# Substitutions in a minibinder against a carboxymuconolactone decarboxylase-like domain-containing protein

The starting design was a 68-residue minibinder that lay against a carboxymuconolactone decarboxylase-like domain-containing protein mainly through helix 3, with support from helix 2. All structures and binding outcomes here came from computation, not experiment.

Target sequence: MNEFRIDPLTISTSEGKAKELLENAKKNVGKELNVFGVLAHSPELLEAYFTLGQIAGKGNFSAKYREQLAIAIAQENQCEYCLSAHTTIGKGAGLSEEEMTLNRKGDSLDSKTAAGLKFAQEVVKTKGLPSKEEIEKFKSAGYTNGDVMETILVVVINTLTNYANHIAKTEVDFPKVSL

Starting design: KPTAEELKELMAEFVEAGGKLDDLEAKALYERALKIINDVYDDGEITAFEVENYLLIVFFAYEEAQKQ

Predicted complex (target, then binder):
């Protein structure tokens, strides 16, 4: 019991902007999630996270593909919380266990999706410095420069929670999926 | 098939009702709700962000019902 952790705020233990954001989050997702309580130590960060998610949800990527990206990114960043959460969401969005197992490896039963997930993992692995060859492979699979930028957005959104959950040692409140 | 507004109202009812269904009934409703959410999304009536939120609402309502 010598590891550093940050305990999540809850609606009952918070006040002001943090409390309002947590109340709205519970209304929107049906439960007080530990990740939101961890982020709420900075109400501005929690608000930014939701705002980025809303904006990204209007982009070109489908709900299903966004979850496949989230799974691939969580695996590459080694975030058990996020992998577990996005596996639950992905199952609800119609992803099979076989597909999601592939997604963790940057692969997919669909070749265009596989190219996208591999590129996202290269962006994470290289800290934003994928080779020209990797960018060209991504685009040759039918992705645009806009898709390069939207992939960066999804990587950033997911890395935010991957990092917060690593530092906080956030308790997983979804069915666990091992890294 | 419900409209986006009718779906929003249904999701609010899931949040309020969570855990009040027996296990067998909850599983059937969970699977139907998932289908409805995905169908409304495929028709372009809700955003990907709303889909993800609604999928969580339904999942947690189902999970709570398992504790009954």

On binder helix 3, Leu56, Phe59 and Phe60 covered a largely nonpolar target patch including Val29, Leu33, Ile89, Phe174 and Pro175. Binder Glu52 and Glu63 formed salt bridges with target Arg66 and Lys31, respectively. From helix 2, Tyr41 hydrogen-bonded to the backbone of target Ala63. Each variant was made from the incumbent, the best binder design up to that point.

1. The Phe49Tyr and Phe60Leu variant seemed, in the model, to bind far less strongly than the incumbent. Phe49 had rested on target Gly53 and Gln54, and Phe60 on target Lys31, Leu33 and Phe174. Leucine may have covered that patch poorly, but the variant could not be placed reliably, and neither substitution was isolated.

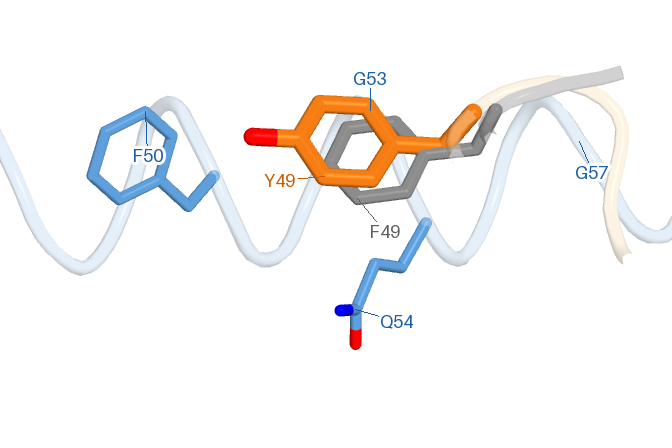
Phe49Tyr, with the old side chain gray, the new one orange, and target Phe50, Gly53, Gln54 and Gly57 blue. Here and below, any dashes link polar atoms that lie close in one sampled model; a bond that most other predictions lack is treated as absent in the text.

2. Leu34Thr, Asn38Asp, Tyr41Ser and Leu56Val gave what was probably a much worse binder, by prediction. No dependable pose emerged. Smaller side chains may have weakened the packing of Leu34 on target Gly92, Tyr41 on target Ala63, and Leu56 on target Val29, Ile89 and Phe174.

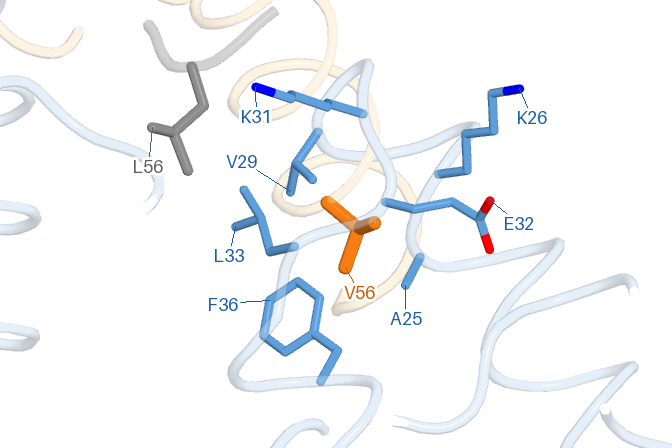
Leu56Val, laid onto the earlier pose, near target Val29, Lys31 and Leu33.

3. Relative to the incumbent, Phe59Glu made the predicted interaction neither stronger nor weaker. Glutamate still met target Thr88 but no longer Pro175, and binder Tyr41 lost its packing on target Ala63. The ring at position 59 thus appeared dispensable. The starting design was retained.

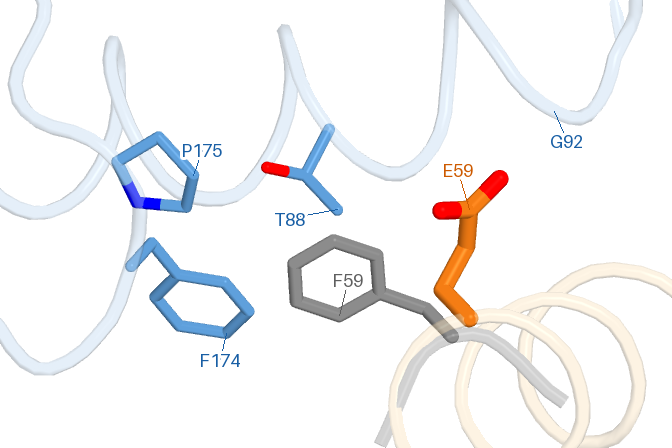
Phe59Glu beside target Thr88, Phe174 and Pro175.

4. With Pro2Leu, Lys27Glu, Leu29Asp and Phe49Asp, modelled binding appeared far weaker, and the pose was uncertain. Of the replaced residues, only Phe49 had steadily touched the target. A carboxylate may suit target Gly53 and Gln54 poorly, or the new acidic residues may have disturbed binder helix 2.

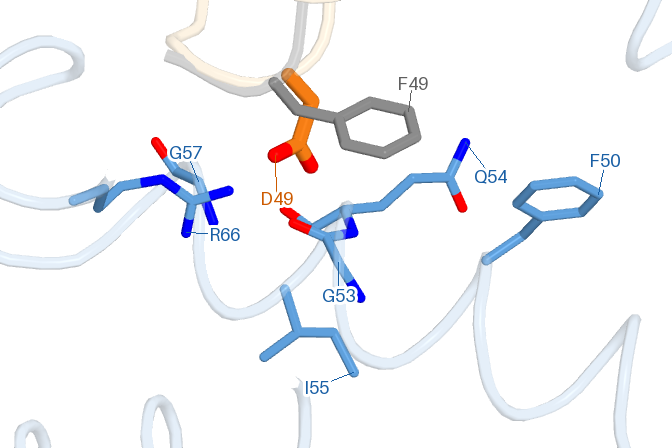
Phe49Asp, laid onto the earlier pose, near target Gly53, Gln54 and Arg66.

5. Asn38Arg, Leu56Phe, Phe60Ile and Glu63Lys yielded a variant predicted to be a much worse binder. It had no reliable placement, so explanations remained tentative. Positions 56 and 60 were both reshaped where they had met target Phe174, and a positive charge replaced the partner of target Lys31.

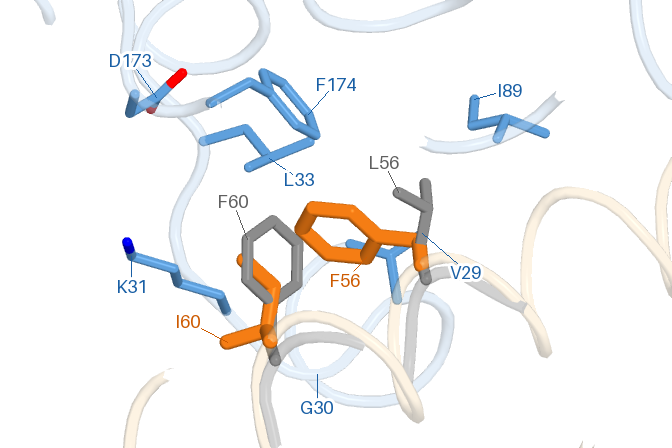
Leu56Phe and Phe60Ile, laid onto the earlier pose, near target Val29, Ile89 and Phe174.

6. Compared with the incumbent, Phe60Tyr and Glu63Leu made the computed interaction far weaker. Tyrosine kept the ring's contacts and added a hydrogen bond to the backbone of target Asp173, while Leu63 made no steady contact. Losing the salt bridge to target Lys31 was a plausible cause, although burying the hydroxyl may also have been costly.

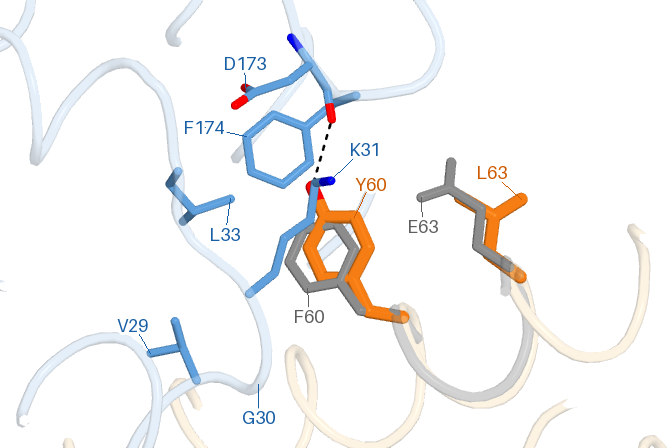
Phe60Tyr and Glu63Leu beside target Lys31, Asp173 and Phe174.

7. The Leu10Arg variant seemed, by prediction, to bind more strongly, and it became the incumbent. Position 10 lay in binder helix 1, where neither side chain steadily touched the target, so the contacts did not explain the gain.

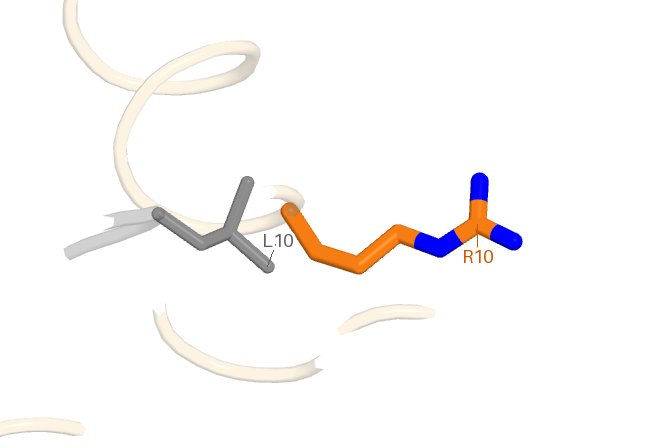
Leu10Arg, with no target residue close enough to draw.

8. Glu52Trp produced what was computed to be a much worse binder. Glutamate had paired with target Arg66 and lain against Glu67 and Ile89. In the variant the pose shifted, and tryptophan met target Phe36 instead. The bulky indole probably did not fit the original site.

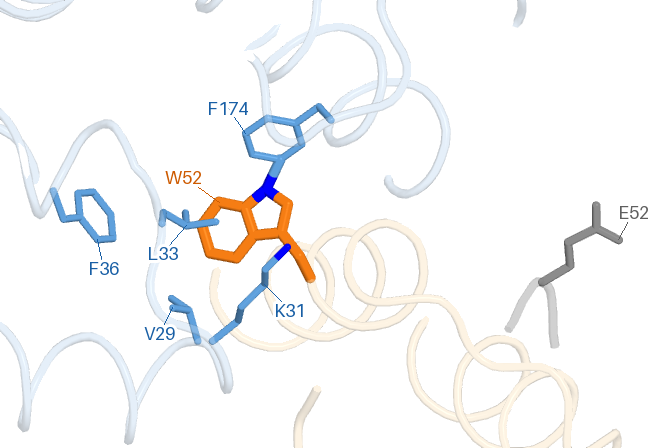
Glu52Trp, with the old binder laid onto the new pose, near target Leu33, Phe36 and Phe174.

9. Against the incumbent, Ile57Lys left predicted binding about the same and was not adopted. Lysine preserved the packing and backbone hydrogen bond with target Val29, but exchanged contact with target Asn28 for a hydrogen bond to the backbone of target Lys27. The two effects may have cancelled.

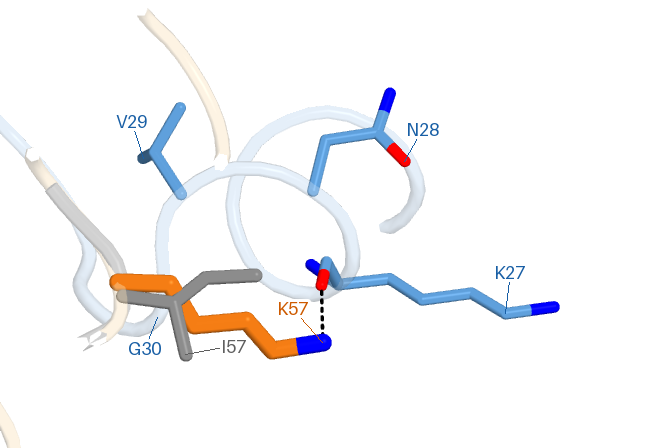
Ile57Lys beside target Lys27, Asn28 and Val29.

10. The Pro2Met and Leu55Ile variant appeared to bind more strongly in the model, and both substitutions were carried forward. Isoleucine kept leucine's contacts with target Gly92 and Ala93 and also reached Ile89. That extra nonpolar packing may have helped, but it was not separated from Met2, a loop residue without steady target contact.

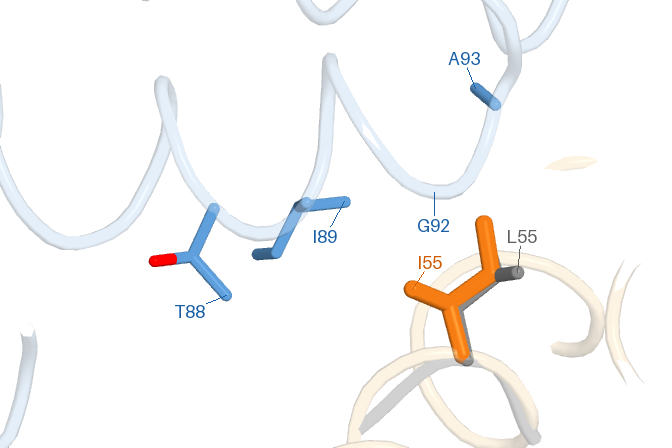
Leu55Ile beside target Ile89, Gly92 and Ala93.

11. Ile57Lys, applied to the new incumbent, was probably neutral for predicted binding and was set aside. Lysine again bonded to the backbone of target Lys27, this time without losing Asn28. The added hydrogen bond therefore seemed worth little, perhaps because water competes for such groups.

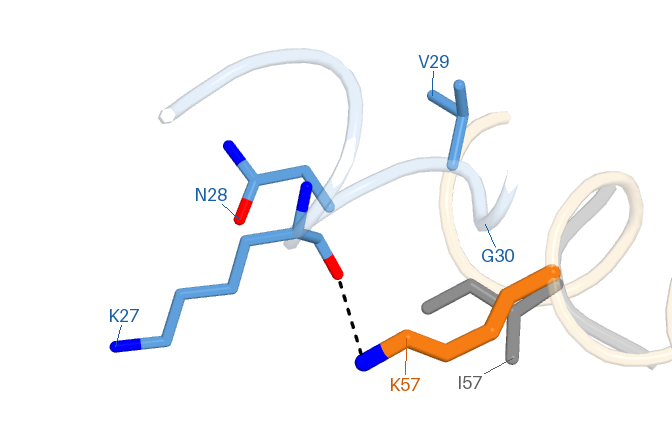
Ile57Lys with target Lys27 through Gly30.

12. Relative to the incumbent, Thr47Ser, Ala48Glu, Ile55Phe and Glu63Tyr made the modelled interaction far weaker. Glu48 bonded to the backbone of target Ala63 but lost alanine's contacts with Gly57 and Arg66, and Ser47 made no steady contact. Phe55 missed target Ile89, while Tyr63 traded the target Lys31 salt bridge for contact with Pro175. Binder Tyr41 and Glu52 also lost packing, suggesting that the larger side chains disturbed a close fit.

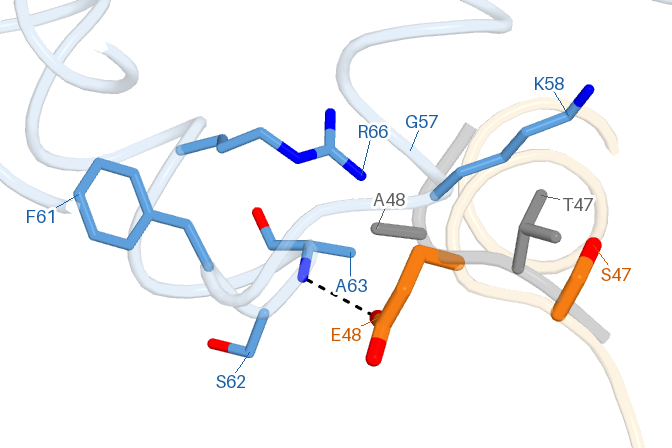
Ala48Glu and Thr47Ser beside target Gly57, Ser62, Ala63 and Arg66.

13. The Glu52Asp variant seemed, as computed, to bind about as strongly as the incumbent, which stayed. The shorter acid lost the salt bridge to target Arg66 but still touched Ile89 and remained near the like-charged Glu67. That bridge was apparently not essential, which pointed toward bulk as the trouble with tryptophan.

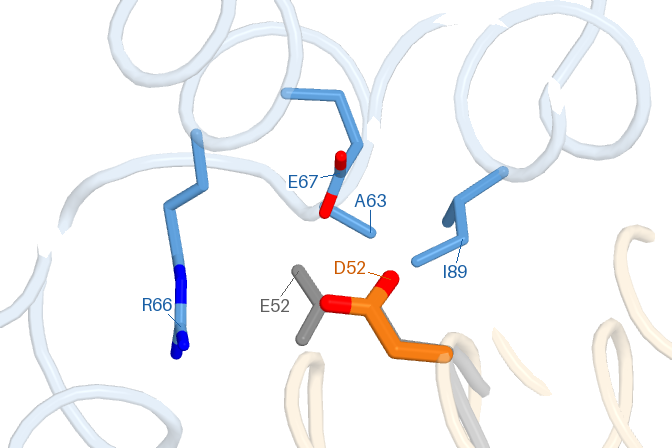
Glu52Asp beside target Arg66, Glu67 and Ile89.

14. Arg10Leu, Gly18Met, Ile55Leu and Ile57Lys gave a predicted better binder, which became the incumbent. Positions 10 and 55 returned to their starting residues, with Leu55 giving up target Ile89, and Lys57 bonded to the backbone of target Lys27 as before. These contacts did not account for the gain. Met18 had no steady target contact but might have stabilized helix 1, since methionine favors helices more than glycine does; it was never tested alone.

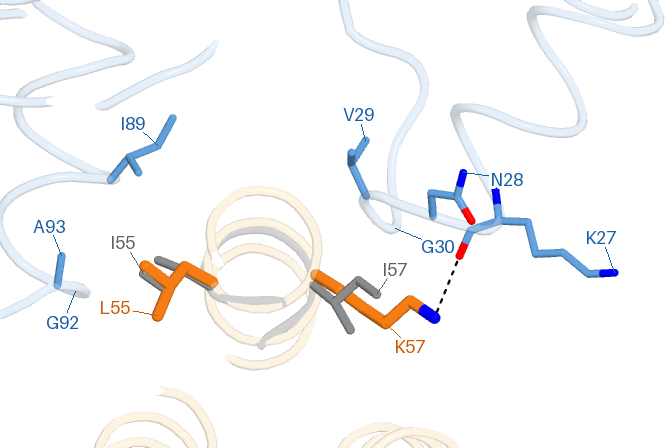
Ile57Lys and Ile55Leu beside target Lys27, Val29, Ile89 and Gly92.

15. Compared with the incumbent, Leu34Lys, Asn38Leu, Phe59Trp and Phe60Tyr weakened the predicted interaction. Leu38 could not keep the hydrogen bond that asparagine now made to the backbone of target Gly92, although Lys34 still touched that glycine. Trp59 gained target Phe174 as Tyr60 lost it, and binder Lys57 lost target Asn28. Either the missing bond or the rearranged rings could have been responsible.

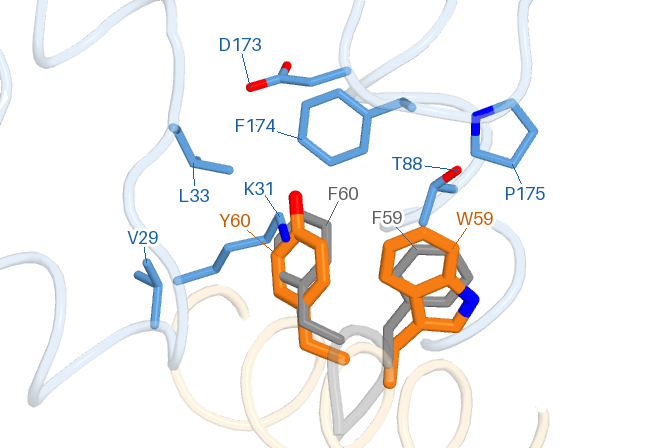
Phe60Tyr and Phe59Trp beside target Leu33, Thr88, Phe174 and Pro175.

16. The Asn38Ser and Tyr41Arg variant appeared, in the model, to bind less strongly. Neither new residue steadily touched the target, so the hydrogen bonds to the backbones of target Gly92 and Ala93's fellow helical residue Ala63 were gone, and binder Lys57 again lost target Asn28. Helix 2 thus seemed to supply useful anchoring.

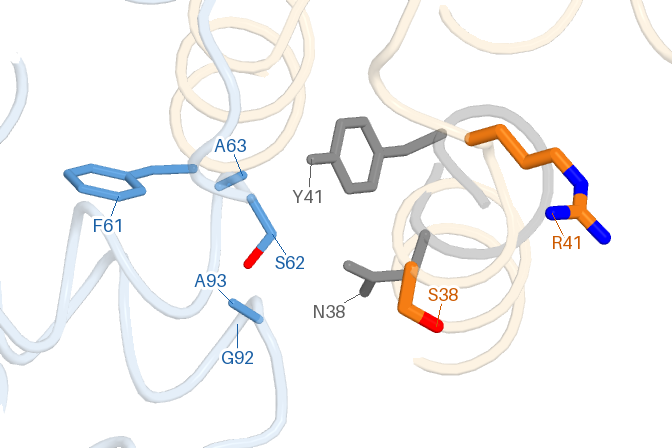
Tyr41Arg and Asn38Ser beside target Ala63, Gly92 and Ala93.

17. Against the incumbent, Asp39Glu, Thr47Asp, Phe49Tyr and Lys57Ile left computed binding about the same and were not kept. Asp47, in a loop, gained a salt bridge with target Lys58. This may have been offset as Ile57 lost the bond to target Lys27 and binder Asn53 lost target Val29. Glu39 made no steady contact. Tyr49 packed as phenylalanine had, hinting that Phe60Leu was the costlier substitution in variant 1.

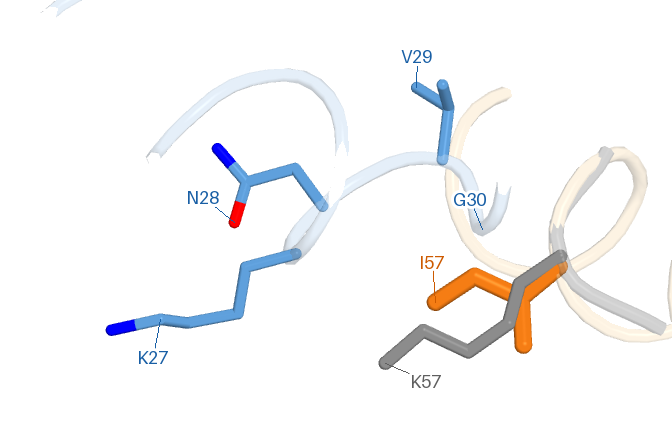
Lys57Ile beside target Lys27, Asn28 and Val29.

The best design was variant 14, which differed from the start by Pro2Met, Gly18Met and Ile57Lys. It was predicted to bind far better than the start, with a confidently modelled interface, although only Lys57 of the three steadily touched the target.

Final design: KMTAEELKELMAEFVEAMGKLDDLEAKALYERALKIINDVYDDGEITAFEVENYLLKVFFAYEEAQKQ

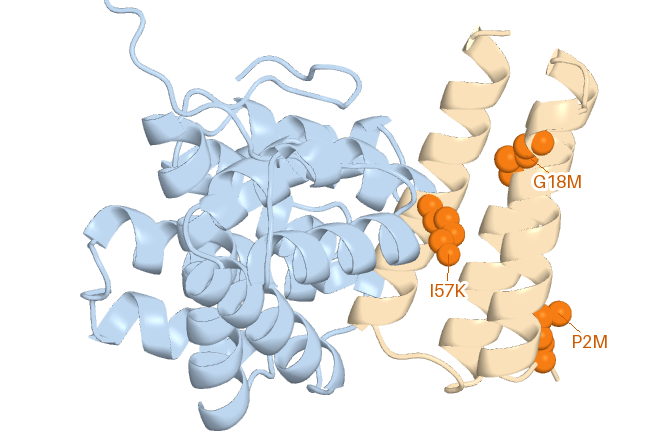
The final complex, with the target pale blue, the binder pale orange, and side chains that differ from the start as orange spheres.

Overall, the predictions favored a binder whose helix 3 placed Leu56 and Phe60 on the nonpolar patch around target Val29, Leu33, Ile89 and Phe174, with Glu63 opposite target Lys31. The better designs also had a small residue at 48, an aromatic ring at 49 against target Gly53 and Gln54, and leucine or isoleucine at 55 against target Gly92 and Ala93. On helix 2, Asn38 and Tyr41 were favored as hydrogen-bonding partners for the target backbone. Most of these preferences were inferred from combined substitutions. Single substitutions showed that binder position 52 accepted either acid, 57 isoleucine or lysine, and 59 phenylalanine or glutamate. The predictions disfavored tryptophan at 52, along with combinations that replaced Leu56, Phe60 or Glu63, enlarged positions 48 and 55, put aspartate at 49, or removed the helix 2 hydrogen bonds.